Side-chain requirements for a minibinder against OsmC

The site considered here on the osmotically inducible protein OsmC poses a problem of mixed chemistry. A largely nonpolar helical surface is bordered by lysines and arginines, and the nearby loops carry charges of both signs. A binder must cover the first while finding polar partners for the rest.

Target sequence: MANLLENDITGSIGTQKYLCKISWRNGEFLMDEPESIEGKDLGPDPYTTLLASLAGCTLSTLRMYIDRKGWDIPEINIVLNMSQENSPELETTISRSLSFSTEISDEQKERLLLIAEKCPVSKILKNKITINTQL

Starting design, a two-helix minibinder of 90 residues: GNEENEWEGLNEDQQDELFGILREEIFRLAALVAELEARLRQLRRDIRRKRREGATEQDVEDKRTEAADIRRQLVVARRELRRAQRRRRQ

This is the structural model for those sequences.
């Protein structure tokens, strides 16, 4: 079974709370935590990064669909947040709101909402995920 | 649809489903191409560095062989990506 990425994502953290260096095929980026929990806010936190991946996947998928349909919608905007409730079991809700630079019809709205659900990251998050941890 | 245009004969819900399938395939192929290109750049940098350090052609032979293999994989992957992109645009 082949990996989706040819090169592994790697990361490291030293003793500095909570600065992580993440390496990918073309560079590095930082992750950190806010000062309220003794981080230095030198990069996005894990929740922000998770939502950013969904944002990028959603926007690019909608751009591709709009272009296929020939619709003149030059700008797509997205607002994301997430909440969790832990009773009786962990439940996460991601709020994803879309807006457009151009007035769009009710039919266009209906189709764009359905297509947002078809972006690969949306499908990953809404289906079974197995995480194998090893030393 | 027919063999030349898989979109013909599909209603709008079926077309949206096919779009989703192709979006996922393009996502995977685009990632593969980008990763192969990055590996090839790294191999070329490594060979140049070793030659500056006095390495012989024999010393870098494994890396040159891997680079050739990556180039072969890129030909196939880029072709498949272009094919998927053309299917989406139909």
């Amino acid at each position: 079974m082949a990996n989706l990425l040819e090169n592994d994502i790697t990361g490291s953290i030293g003793t500095q709370k909570y600065l992580c260096k993440i390496s990918w095929r073309n560079g590095e980026f930082l992750m950190d935590e806010p000062e309220s929990i003794e981080g230095k806010d030198l990069g996005p936190d894990p929740y922000t990064t998770l939502l950013a991946s969904l944002a990028g996947c959603t926007l690019s998928t909608l751009r591709m669909y709009i272009d296929r349909k020939g619709w003149d919608i030059p700008e797509i905007n997205i607002v994301l947040n997430m909440s969790q409730e832990n009773s009786p079991e962990l439940e996460t809700t991601i709020s994803r709101s879309l807006s457009f630079s151009t007035e769009i019809s009710d039919e266009q709205k209906e189709r764009l909402l359905l297509i947002a659900e078809k972006c690969p990251v949306s499908k990953i998050l809404k289906n079974k995920i197995t995480i194998n941890t090893q030393l | 649809g027919n063999e030349e245009n898989e979109w013909e004969g599909l209603n709008e819900d079926q077309q949206d489903e096919l779009f989703g399938i192709l979006r996922e395939e393009i996502f995977r192929l685009a990632a593969l191409v980008a990763e192969l290109e990055a590996r090839l750049r790294q191999l070329r940098r490594d060979i140049r560095r070793k030659r500056r350090e006095g390495a012989t052609e024999q010393d870098v032979e494994d890396k040159r062989t891997e680079a050739a293999d990556i180039r072969r994989q890129l030909v196939v992957a880029r072709r498949e990506l272009r094919r998927a992109q053309r299917r989406r645009r139909q």

None of these binders has been made or assayed, and all structures and outcomes are computed. The binder's first helix initially supplies most of the interface. Each design is made from, and compared with, the best one so far, called the reference, and only the mutations of a design that replaces it are carried forward. Mutations always refer to the binder.

A34W enlarges a first-helix alanine that rests against target R25. It is predicted to be deleterious. No reliable complex is obtained, possibly because an indole cannot fit where the methyl group sat.

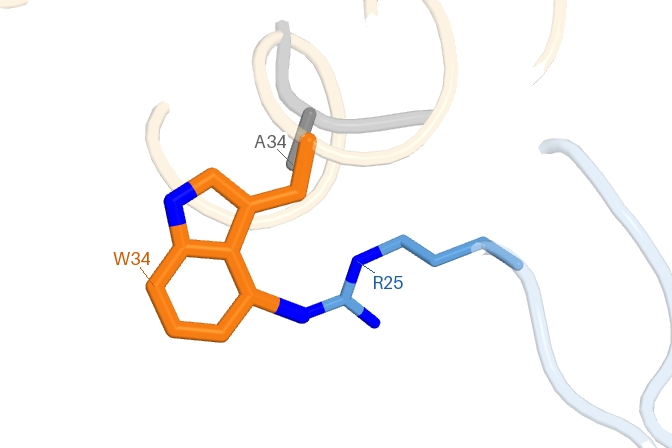
A34W beside target R25, with the old side chain in gray, the new one in orange and the target residue in blue. In every panel, a dashed line is a polar contact in that particular model; some don't hold up in repeat predictions, and the text doesn't count them.

R89E reverses a second-helix charge that only grazes target R68. The predicted effect is neutral. Despite some rearranged contacts elsewhere, the glutamate stays just as peripheral, which may explain why complementary charge brings nothing.

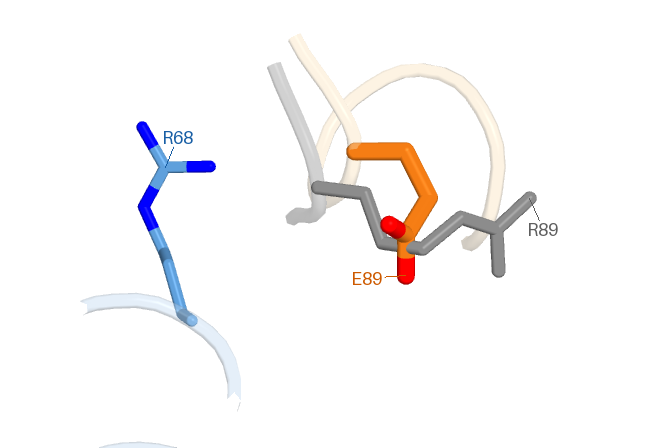
R89E with target R68.

E12S/D16G/R28Y alters the first helix, where E12 forms salt bridges with target K69 and R111, D16 engages target Y65, R111 and I115, and R28 lies against target L4. The combination is predicted to be deleterious and cannot be placed with confidence. Lost charge pairing and a helix-weakening glycine are plausible causes, though the mutations cannot be separated.

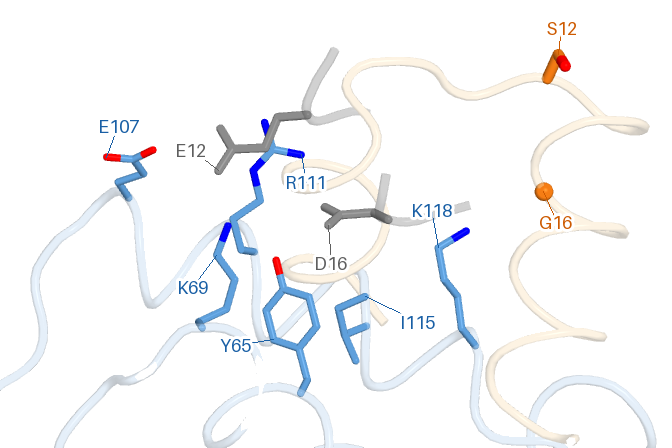
D16G and E12S, overlaid on the reference pose, with target Y65, K69, R111 and I115.

E17G/R87I removes a salt bridge to target K118 and replaces a second-helix arginine at the fringe of target R68. The prediction is deleterious, with no dependable binding geometry. E17 has more contact to lose, but its role is not isolated.

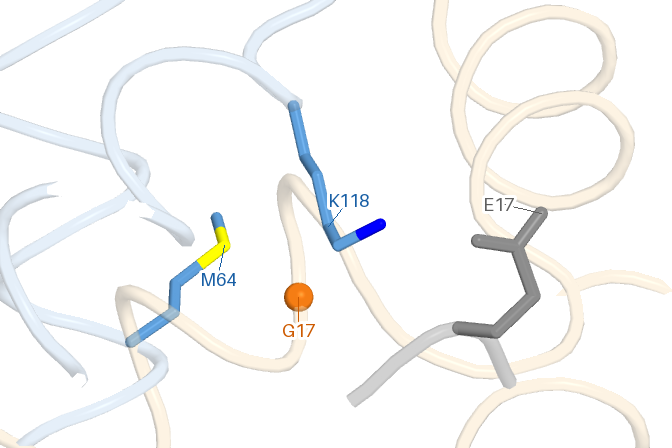
E17G, overlaid on the reference pose, with target M64 and K118.

W7F shrinks a loop aromatic that leans on target R68. It is predicted to be neutral. Phenylalanine keeps the contact, so a single ring appears sufficient.

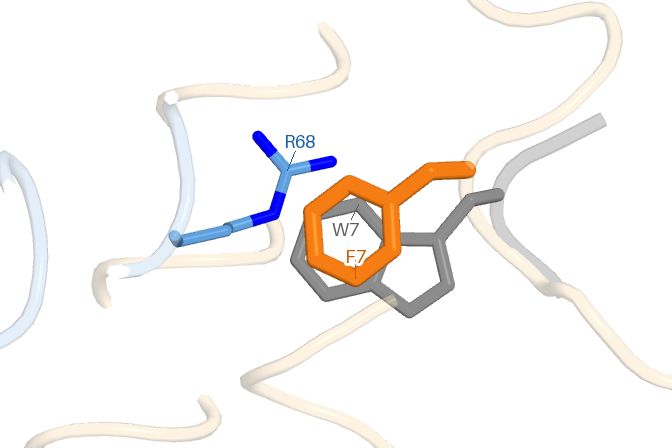
W7F with target R68.

R23N shortens a first-helix arginine that hydrogen-bonds to target S60 and T61 and lies across T61, M64 and P120. This mutation is predicted to be beneficial and enters the reference. Asparagine keeps the bond to target T61, while binder F27 gains contact with target S60 and M64. Removing a long, charged side chain probably lets the neighbouring ring settle.

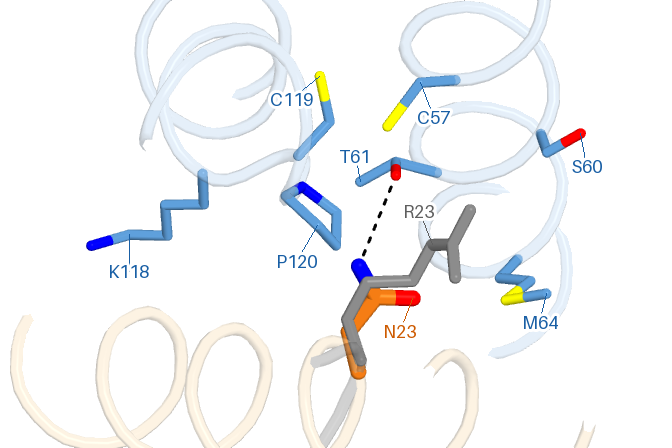
R23N with target S60, T61, M64 and P120.

F19V/N23L/E35D changes three first-helix residues: F19 covers target M64, Y65 and I115, N23 bonds to target T61, and E35 engages target L5, E6, N7 and R25. A strongly deleterious effect is predicted, and no reliable complex emerges. Losing the aromatic ring is a likely contributor, although the other mutations may share the cost.

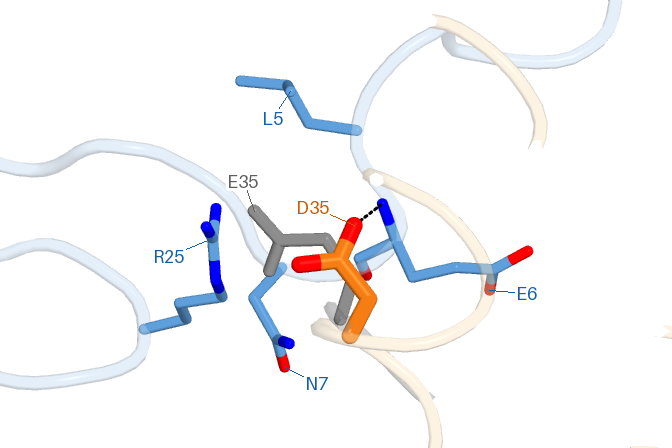
E35D with target L5, E6, N7 and R25.

Q73R replaces a second-helix glutamine that has no persistent target contact. Predicted to be beneficial, it is carried forward. Both R73 and binder R39 now form salt bridges with target E6, suggesting that this loop acid offered unused charge complementarity.

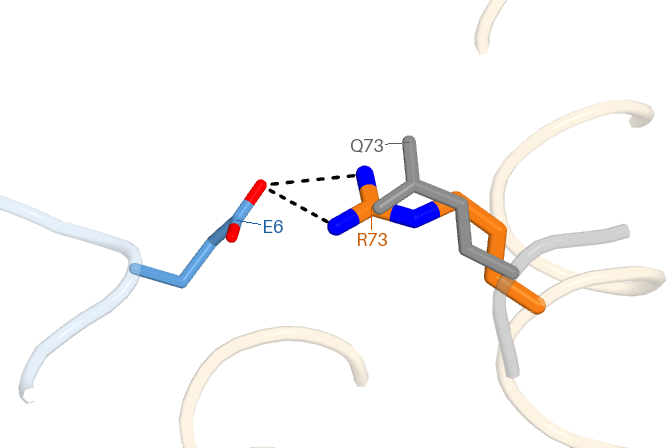
Q73R with target E6.

E12D/F19W/N23L shortens the acid paired with target K69 and R111, enlarges the ring on target M64, Y65 and I115, and replaces the amide bonded to target T61. The design is predicted to be strongly deleterious. Tryptophan additionally reaches target T61 and R68, but D12 loses the salt bridges and binder F27 leaves target S60. Extra bulk and poorer charge pairing may both contribute; broader contact need not mean better fit.

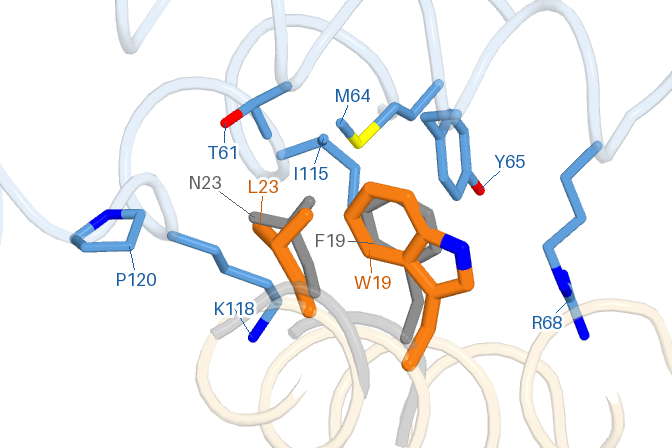
F19W and N23L with target T61, M64, Y65, R68 and I115.

N23A/A31E/E35S removes the amide bonded to target T61, adds an acid at an unengaged first-helix position, and trims the glutamate held by target E6, N7 and R25. Together these are predicted to be beneficial, and the design becomes the reference. E31 takes over the bridge to target R25 and touches target L5, whereas S35 retains only target E6. Binder I26, F27 and L32 gain contacts with target M64, T61 and E6, respectively, although binder R39 loses its bridge. Closer nonpolar packing may outweigh the lost polar bonds.

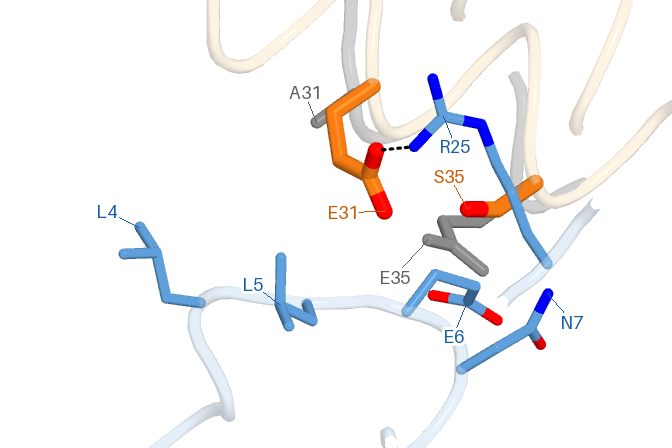
E35S and A31E with target L5, E6, N7 and R25.

A23N restores asparagine alone, in place of an alanine that scarcely reaches target M64. The reversal is predicted to be deleterious. The hydrogen bond to target T61 returns, but binder I26 and F27 lose their new contacts. Alanine thus seems to help by leaving room for its neighbours.

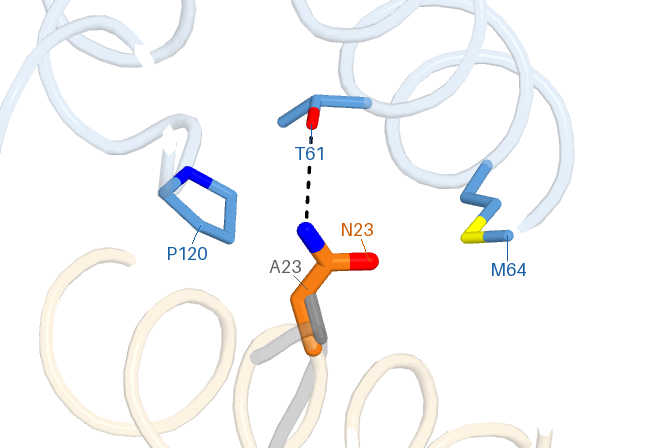
A23N with target T61, M64 and P120.

S35D/R88I changes the serine beside target E6 and a second-helix arginine that touches target M64 and bonds through its backbone to target R68. The pair is predicted to be beneficial, and both join the reference. D35 bonds to the backbone of target E6, engages target N7 and takes the bridge to target R25 from binder E31. I88 preserves the arginine's contacts, and binder F19 reaches target T61. Firmer loop anchoring or less positive charge near target R68 could account for the gain.

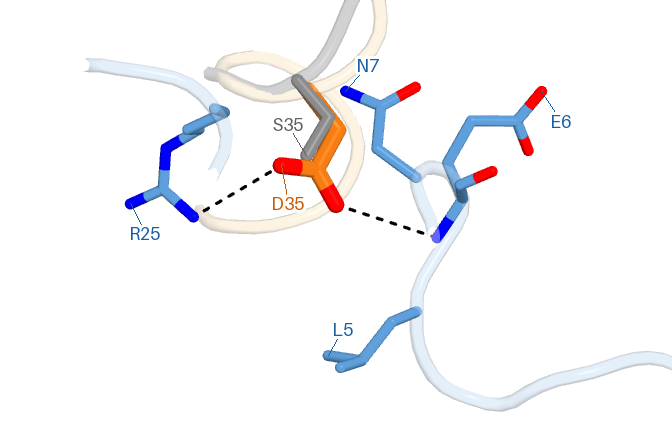
S35D with target L5, E6, N7 and R25.

E17Q removes the charge paired with target K118. Its effect is predicted to be neutral. A hydrogen bond replaces the salt bridge, so a polar partner apparently suffices.

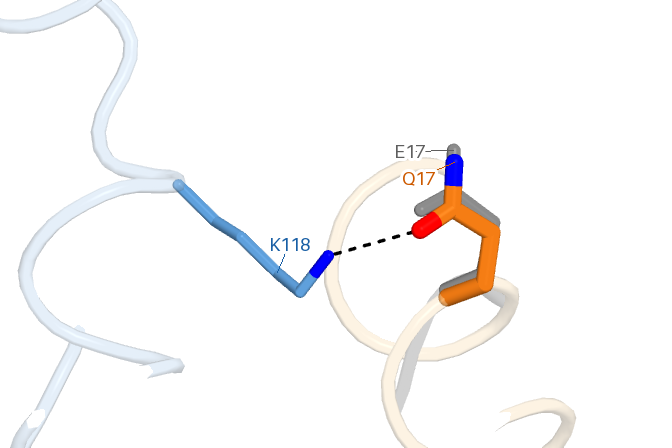
E17Q with target K118.

R39M/I88V replaces a first-helix arginine that brushes target N7 and shortens the isoleucine on target M64. The prediction is neutral. M39 now rests on target N7 and binder E31 regains its bridge, while V88 loses target M64 and binder L36 loses target E6. Gains and losses may cancel.

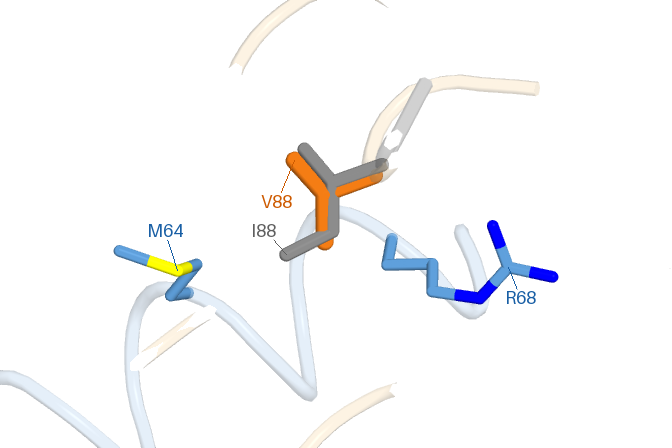
I88V with target M64 and R68.

D16F/E17Y/I88H replaces the acid on target Y65, R111 and I115, the acid paired with target K118, and the isoleucine on target M64. It is predicted to be strongly deleterious, leaving the binder without a trustworthy placement. Bulky rings probably substitute poorly for carboxylates along this basic edge, though the histidine may also matter.

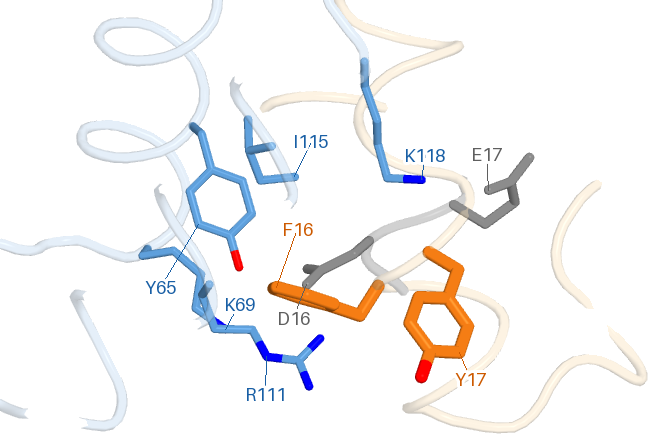
D16F and E17Y, overlaid on the reference pose, with target Y65, R111, I115 and K118.

Q15E/F19V/R89D puts acids at two positions on the margin of target R68 and removes the ring covering target T61, M64, Y65 and I115. The predicted result is strongly deleterious. Valine reaches only target Y65, and both acids remain peripheral, making lost nonpolar packing the likeliest explanation.

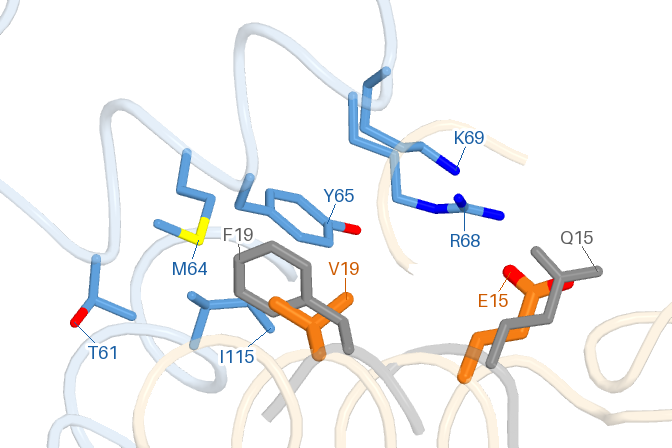
F19V and Q15E with target T61, M64, Y65, R68, K69 and I115.

R64V alters a second-helix position with no stable target contact. It is predicted to be neutral, consistent with valine also staying clear of the interface.

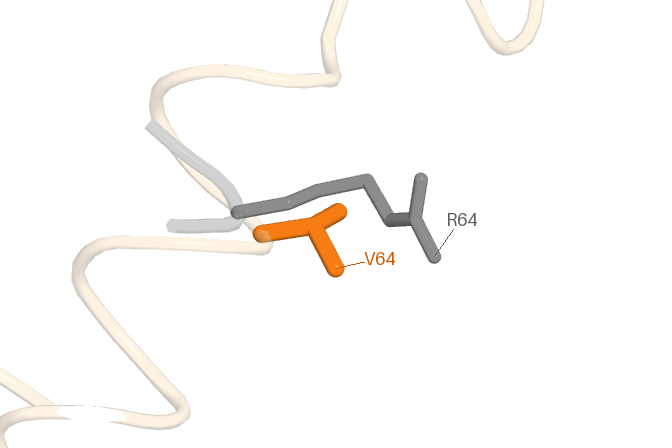
R64V, with no target residue close enough to be drawn.

E24W/D35S replaces a first-helix glutamate that touches target P120 and pairs with target K123, along with the aspartate anchored to target E6, N7 and R25. The two are jointly predicted to be deleterious. W24 lies on target P120 and I124, S35 keeps only target E6, and binder E31 returns to target L5 and R25. These contacts apparently fail to repay the lost polar interactions.

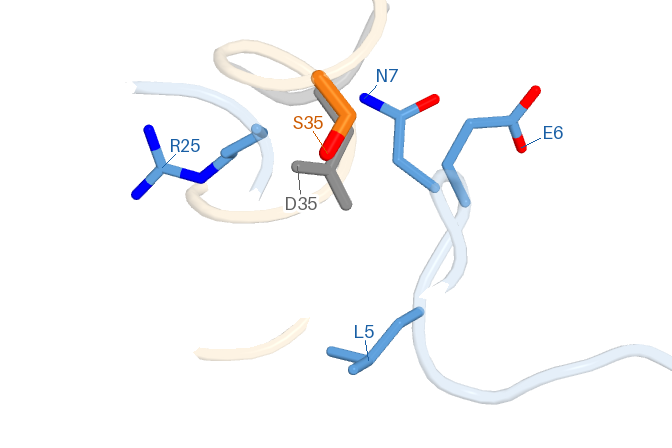
D35S with target L5, E6, N7 and R25.

The best design overall is therefore R23A/A31E/E35D/Q73R/R88I relative to the start. It is predicted to be far better than the starting design, with a confidently modelled interface.

Final sequence: GNEENEWEGLNEDQQDELFGILAEEIFRLAELVADLEARLRQLRRDIRRKRREGATEQDVEDKRTEAADIRRRLVVARRELRRAQRRIRQ

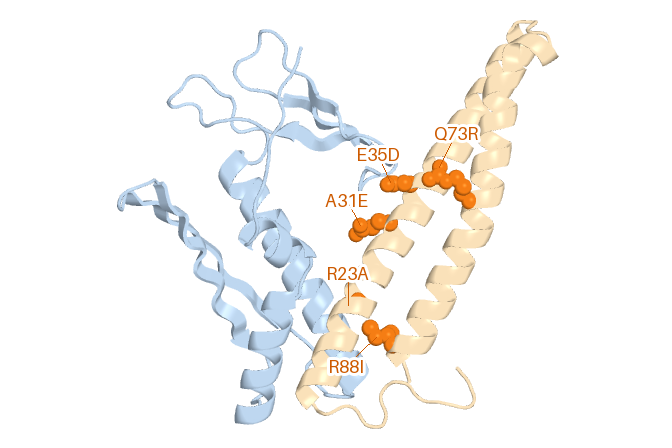
The final complex, with the target in pale blue, the binder in pale orange and side chains that differ from the start as orange spheres.

The predictions favor a nonpolar centre in which binder F19, I26 and F27 cover the target surface formed by S60, T61, M64, Y65 and I115. Position 23 is best kept small, with alanine preferred to asparagine and asparagine to arginine. Phenylalanine is the safest choice at 19, since every design with valine or tryptophan there fares much worse, albeit alongside other mutations.

Around this centre, the favored binder presents acids at 12, 13 and 16 to target R111, a glutamate at 24 to target K123, and glutamate or glutamine at 17 to target K118. At the target's loops, it uses aspartate at 35 for N7 and R25 and arginine at 73 for E6. Binder positions 7, 64 and 89 tolerate the substitutions tried, and 88 accommodates a branched nonpolar residue. The predictions argue against bulk at binder positions 23 and 34 and, on the less direct evidence of combined mutations, against glycines or aromatic rings in place of the acids facing the target's basic edge.